Student: What surface does this minibinder cover on its target, a DUF4268 domain-containing protein from a Candidatus Woesearchaeota archaeon?

The target is: MPEKDKVVKELIIKQKAQFNMLEFYKFLSSWFEVNRYIFYETNYDDTRTDDKKSLKIKWNGSKDVDDYYRFSIKVTIELKNYEMIETEKEKLVDGELKVELESTLILDYEEKWQNNPTMKFLRSTADKFFFSSKHEKYIKELRNDTYDVFDKIKSFLNLQKFR

The starting binder is: GETIREALSGGRTEEQLEAVLIAQFARRFPEAYRLKQLIDSGEASEADYERHIELADILKPQIFELLQEMNAVHEELEAELAAEAAQ

Predicted structure:
């Protein structure tokens, strides 16, 4: 199992929101592509009870920054008690929105160096000694990416209020 | 100088493994070793950090070869100890 260093534990937006889901997806997909991540859906759950509709979607952005380190940004959205609103130009969702971001630095993502306790210890020593500066640099870069996409999600939702 | 096998023959606690590995780092990769000392002392410049990162990229294959060598020697010595105990 690859070693993981959680860089941003959680960033959360909770609000009532009315927005274009297709535009939101396209915005996210574009941000990840521009920043050289592979962007993909890991879970989609659309549930309906007699009284309520809820939607939960998980996406992941993955970037192999070299042959040892991988960036992972997870985006989870939850939309509770939502309804679809159709206007002349577009379809909107309206409901209780939660957006959650989490980012993780993944070490040895191909699992080449971690199949026994001695090798894990030796690698940990080398990481501290040789790779600490690079490790710190990547933590900062991933944190910056995570906050950048989070800030842009907030801006997207704010602009949706002025439609 | 002293081989990895010789250095590990007297014991293989985590502290002993770390000490042997760091001695090998100083011996095989002296520029990176000195840069790490500057970083730890708080005296490293921005250029020193950038060079330390550059050396990590350049030396990565050799560093991992050393780790594999140490692991292999460790396994040999543990197997020899186990074989002796079974007699």
């Amino acid at each position: 199992m690859p070693e993981k260093d959680k860089v941003v534990k959680e960033l959360i937006i909770k609000q009532k929101a009315q927005f274009n889901m297709l535009e939101f997806y396209k915005f996210l997909s574009s941000w990840f592509e521009v920043n050289r991540y592979i962007f993909y859906e890991t879970n989609y759950d659309d549930t309906r009870t007699d009284d309520k509709k809820s939607l939960k979607i998980k996406w992941n952005g993955s970037k192999d920054v070299d042959d040892y380190y991988r960036f992972s940004i997870k985006v989870t959205i939850e939309l509770k008690n939502y309804e679809m609103i159709e206007t002349e130009k577009e379809k909107l969702v309206d409901g209780e929105l939660k957006v959650e971001l989490e980012s993780t630095l993944i070490l040895d993502y191909e699992e080449k160096w971690q199949n026994n306790p001695t090798m894990k210890f030796l690698r940990s020593t080398a990481d501290k000694f040789f790779f600490s500066s690079k490790h710190e640099k990547y933590i900062k870069e991933l944190r910056n990416d995570t906050y950048d996409v989070f800030d842009k999600i907030k801006s997207f939702l704010n602009l949706q209020k002025f439609r | 100088g002293e081989t990895i096998r010789e250095a590990l023959s007297g014991g293989r606690t985590e502290e002993q493994l770390e000490a042997v590995l760091i001695a090998q780092f100083a011996r095989r990769f002296p520029e990176a070793y000195r840069l790490k000392q500057l970083i730890d002392s708080g005296e490293a410049s921005e250029a020193d950090y950038e060079r330390h990162i550059e050396l990590a990229d350049i030396l990565k294959p050799q560093i991992f070869e050393l780790l594999q060598e140490m692991n292999a020697v460790h396994e040999e010595l543990e197997a020899e100890l186990a074989a002796e105990a079974a007699q």

Tutor: It covers a mostly helical patch, rich in phenylalanines and bordered by charged residues. All structures and outcomes here are computed, and no experiment supports them. Residues numbered above 100 are the target's, and lower numbers are the binder's unless I say otherwise.

Student: What does F64→Y + N71→F do in helix 4?

Tutor: F64 starts against the target's Y68, W113 and F131, and N71 against M119. Computed binding goes up, making this variant the current lead. Y64 retains W113 and F131, reaches R123 and hydrogen-bonds to target D67, while F71 covers N116, T118 and M119. Either the added hydroxyl or the broader nonpolar contact could be responsible.

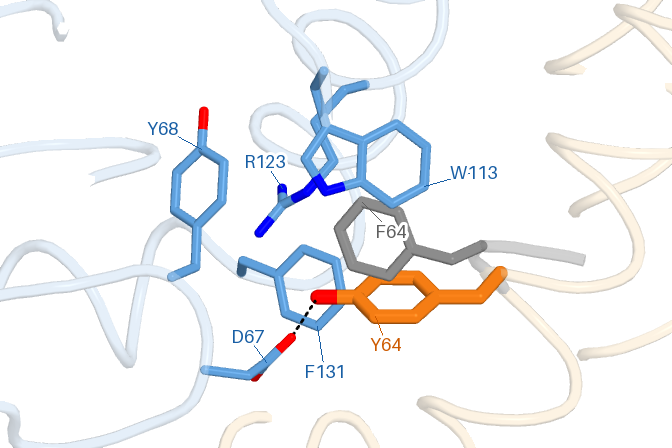
F64→Y, with the old side chain gray, the new one orange, and target D67, Y68, W113, R123 and F131 blue. Each close-up shows one of several predicted models, with close polar atoms joined by dashes; the text goes by what most predictions agree on, which may be fewer bonds.

Student: And A32→S, in helix 3?

Tutor: A32 rests on F130. The substitution is predicted to be advantageous and is carried forward. Serine keeps that contact, while elsewhere Y64 gains a hydrogen bond to R123. The local contacts don't explain the gain.

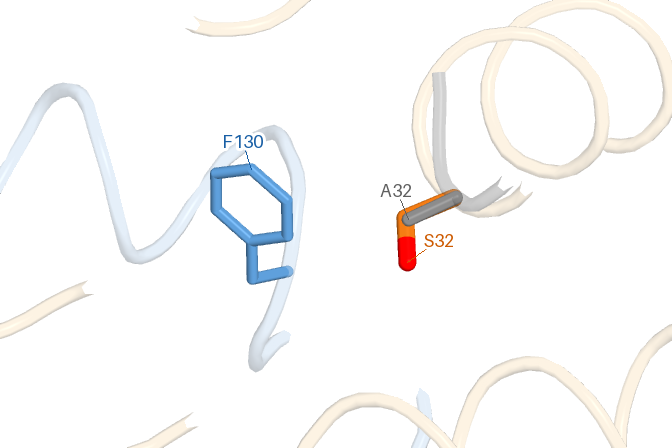
A32→S beside target F130.

Student: How about F25→V + Q68→I?

Tutor: F25, in helix 2, spans T125, A126, F129 and F130, while Q68, in helix 4, grazes M119. The pair is predicted to be tolerated, with no real change, so the current lead stays. V25 still reaches both phenylalanines, which may be enough, and I68 finds no lasting partner.

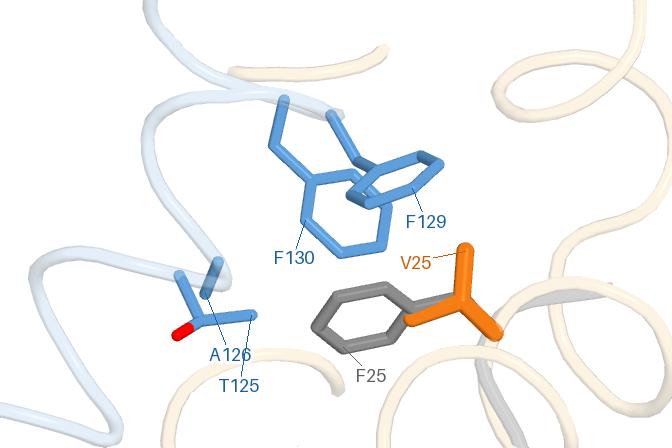
F25→V with target T125, A126, F129 and F130.

Student: What happens with F25→L + F29→L?

Tutor: F25 has those same partners, and F29 leans on F130 from a loop. The modelled interaction gets weaker. L29 still meets F130, but L25 only brushes F129. Removing both rings probably loosens the fit around the target's phenylalanines.

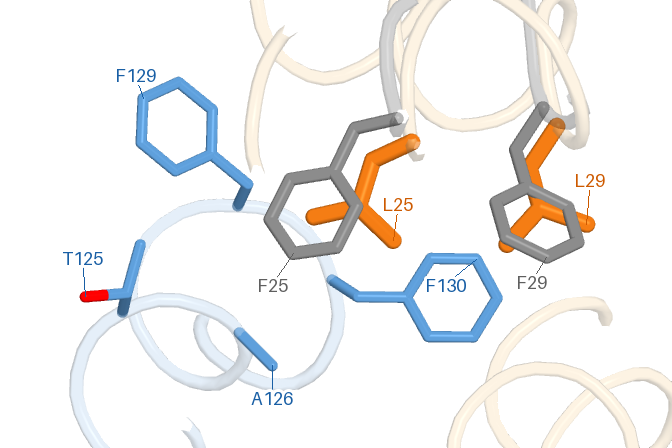
F25→L + F29→L facing target T125, A126, F129 and F130.

Student: And L21→E + Y49→N?

Tutor: L21, in helix 2, lies against L122 and T125, and Y49, in helix 4, hardly reaches S133. Computed binding is about level, and neither substitution is kept. E21 holds on to L122 and hydrogen-bonds to T125, perhaps offsetting the cost of a charge there. N49 remains peripheral.

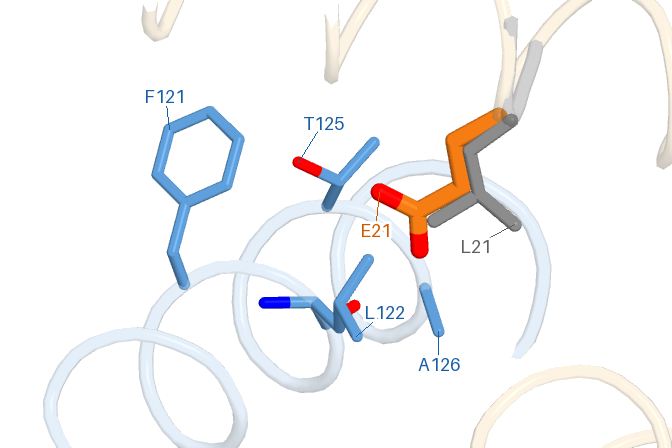
L21→E near target F121, L122, T125 and A126.

Student: What comes of Y49→A + Q68→H?

Tutor: Both original residues only skim the target, at S133 and M119 respectively. The variant is comparable by the score, so the current lead stands. A49 stays marginal, and H68 settles against W113 and M119, so added contact need not bring a gain.

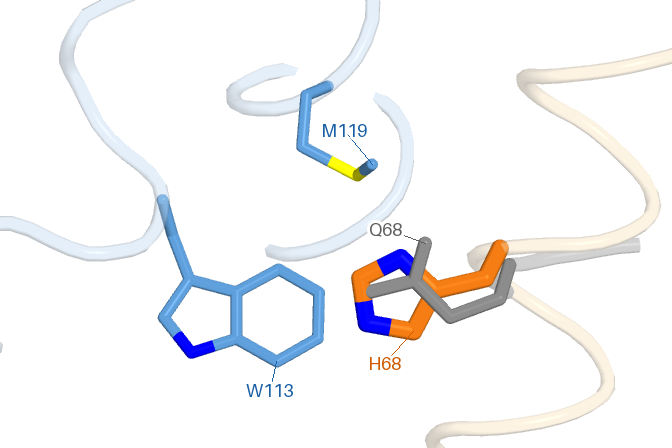
Q68→H beside target W113 and M119.

Student: What about K36→Q + Y64→A?

Tutor: K36, in helix 3, touches F129 and hydrogen-bonds to the K128 backbone. Y64 bonds to target D67 and R123, its ring against W113 and F131. This variant is expected to be a weaker binder. Q36 keeps F129 and bonds to S132, but A64 retains only a faint touch on W113. Losing the tyrosine is the likelier cause, though it isn't isolated.

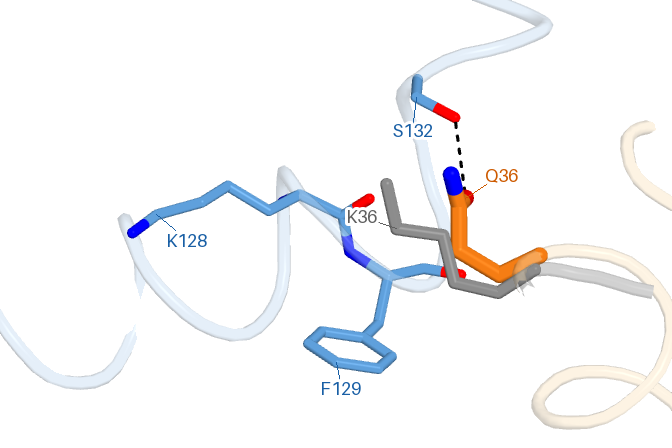
K36→Q with target K128, F129 and S132.

Student: How does L17→F + Q68→M fare?

Tutor: L17, in helix 2, contacts only F121, and Q68 sits at the fringe of M119. The modelled interaction gets stronger, and this becomes the current lead. F17 spreads across T118, F121 and L122, while M68 lies on W113 and M119. Both plausibly bury more nonpolar surface, and their contributions can't be separated.

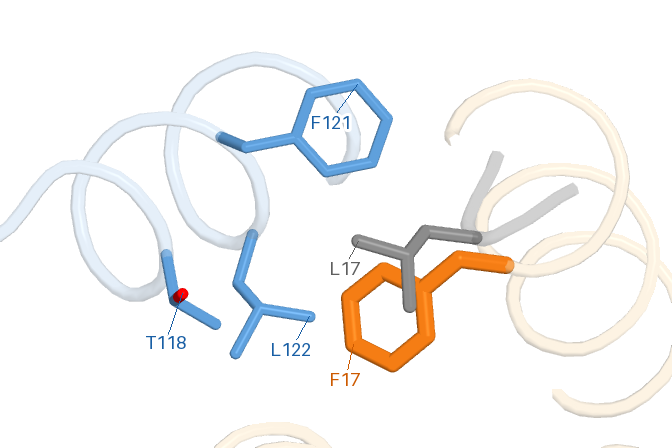
L17→F among target T118, F121 and L122.

Student: And E14→Q + A56→R?

Tutor: E14, in helix 2, touches F121, and A56, in helix 4, sits against F131. Computed binding goes down sharply. No reliable bound arrangement emerges, so there are no new contacts to read. A long, charged arginine may simply not fit where alanine meets the ring.

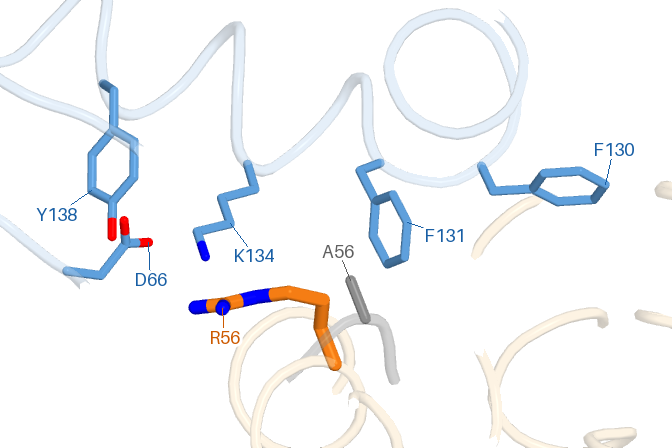
A56→R with target D66, F130, F131, K134 and Y138.

Student: What does Y64→F + L67→F do?

Tutor: Y64 bonds to target D67 and R123, while the binder's L67, also in helix 4, nestles against W113, L122 and A126. The variant is far inferior by the score. F64 keeps only W113, and F67 leaves W113 while adding M119 and R123. The missing hydroxyl, the extra bulk at 67, or both may be to blame.

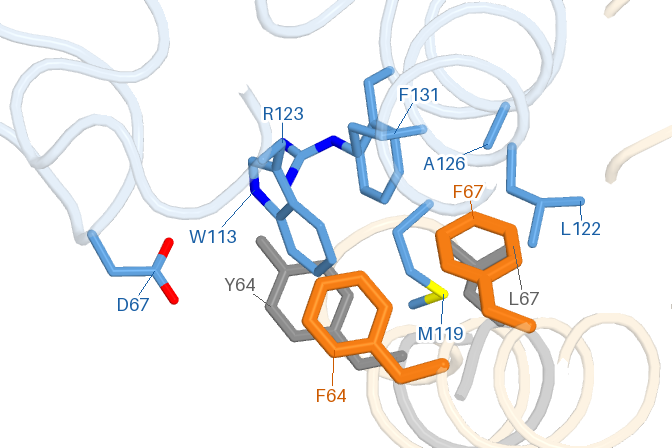
Y64→F + L67→F amid target D67, W113, M119, L122, R123, A126 and F131.

Student: How about H52→Y + F71→E?

Tutor: H52, in helix 4, lies on F130 and hydrogen-bonds to S133 and the F129 backbone. F71 covers N116, T118, M119 and L122. The pair is predicted to be severely damaging. Y52 trades the S133 bond for one to the F130 backbone, and E71 bonds to N116 but loses L122. A charge probably suits that largely nonpolar spot poorly, though the larger ring at 52 may contribute.

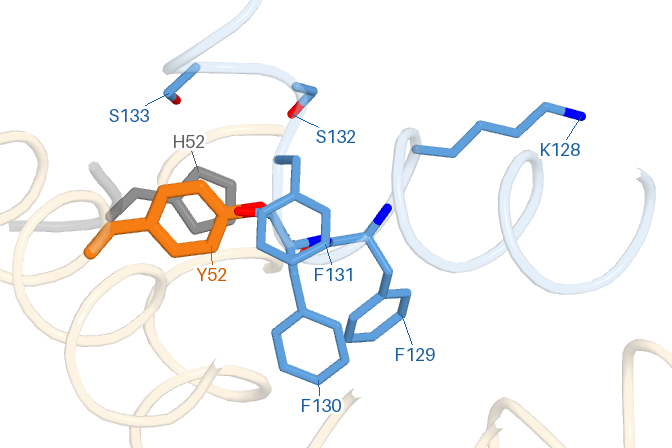
H52→Y along target K128 through S133.

Student: And F29→L + L67→V?

Tutor: F29 meets F130, and L67 meets W113, L122 and A126. The modelled interaction gets much weaker. L29 keeps its partner, but the shorter V67 no longer reaches A126, possibly leaving a gap. F29→L also appears in an earlier losing variant, so it may share the blame.

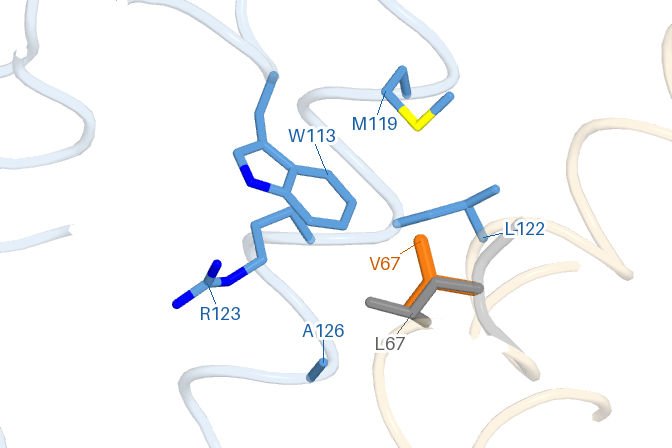
L67→V facing target W113, M119, L122, R123 and A126.

Student: What happens with E14→V + L67→Y?

Tutor: E14 rests on F121, and L67 occupies that same nonpolar site. This is expected to be a far weaker binder. V14 adds T118, and Y67 leaves L122, reaches R123 and F131, and hydrogen-bonds to D127. Meanwhile F17 loses T118 and F121, and L21 loses T125, suggesting that helix 2 shifts at a cost the new bonds can't repay.

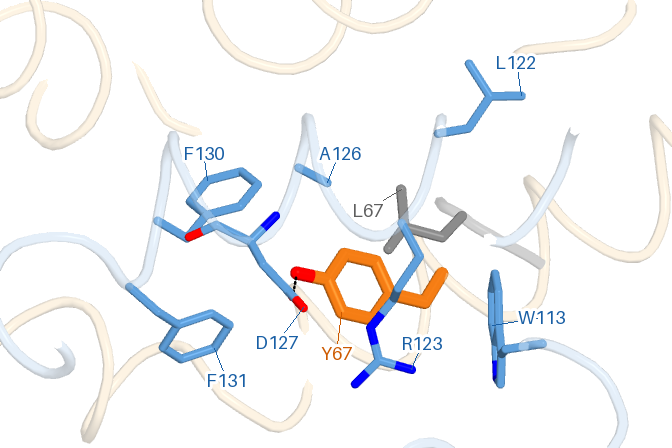
L67→Y with target W113, L122, R123, A126, D127 and F131.

Student: What comes of E18→F + H52→S?

Tutor: E18, in helix 2, touches F121, while H52 bonds to S133 and the F129 backbone. Computed binding goes down a long way. F18 turns to T125 and F129, and S52 scarcely reaches S133. Serine seems too short to replace histidine's bonds, although the new ring may also disturb its neighbours F17 and F25, which both lose contact area.

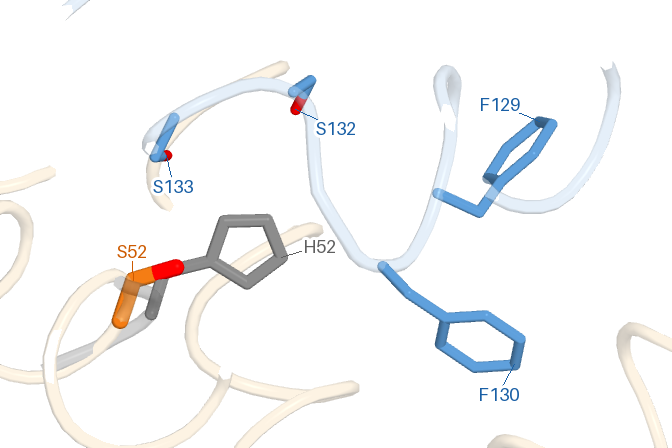
H52→S near target F129, F130, S132 and S133.

Student: And F25→Y + F71→E?

Tutor: F25 spans T125, A126, F129 and F130, and F71 covers the patch around M119. The variant is inferior by the score. Y25 keeps only the phenylalanines, and E71 again bonds to N116 and loses L122. Valine at 25 gives up the same contacts in a tolerated variant, which points toward the glutamate without proving it.

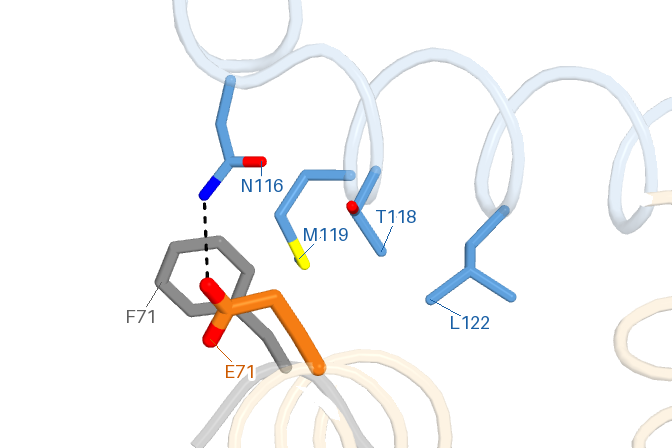
F71→E beside target N116, T118, M119 and L122.

Student: Which design is best overall?

Tutor: The one carrying L17→F + A32→S + Y64 in place of F64, along with Q68→M + N71→F. Its interface is modelled with confidence, and it is expected to be a much stronger binder than the start.

Its sequence is: GETIREALSGGRTEEQFEAVLIAQFARRFPESYRLKQLIDSGEASEADYERHIELADILKPQIYELLMEMFAVHEELEAELAAEAAQ

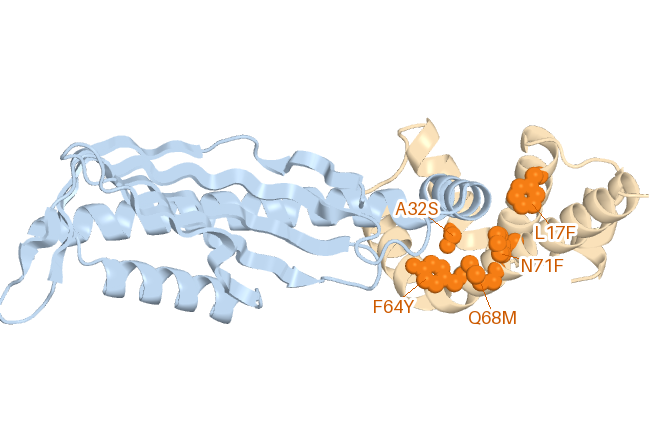
The final complex, with the target pale blue, the binder pale orange and the side chains that differ from the start as orange spheres.

Student: So what does this target want from a binder?

Tutor: The predictions favor broad nonpolar coverage with hydrogen bonds at its edges, though most of the evidence comes from paired substitutions. That means phenylalanines at 17 and 71 around T118 and L122, methionine at 68 against W113, and a medium-sized leucine at 67. Tyrosine at 64 reaches target D67 and R123, and histidine at 52 reaches S133 and the F129 backbone. Serine is favored at 32, for unclear reasons, while 21 and 49 appear more forgiving.

The predictions argue against variants with a large charged residue at 56, glutamate at 71, a ring or valine at 67, leucine at 29, or replacements for H52 and Y64. Above all, they discourage giving up a close nonpolar fit to gain a hydrogen bond.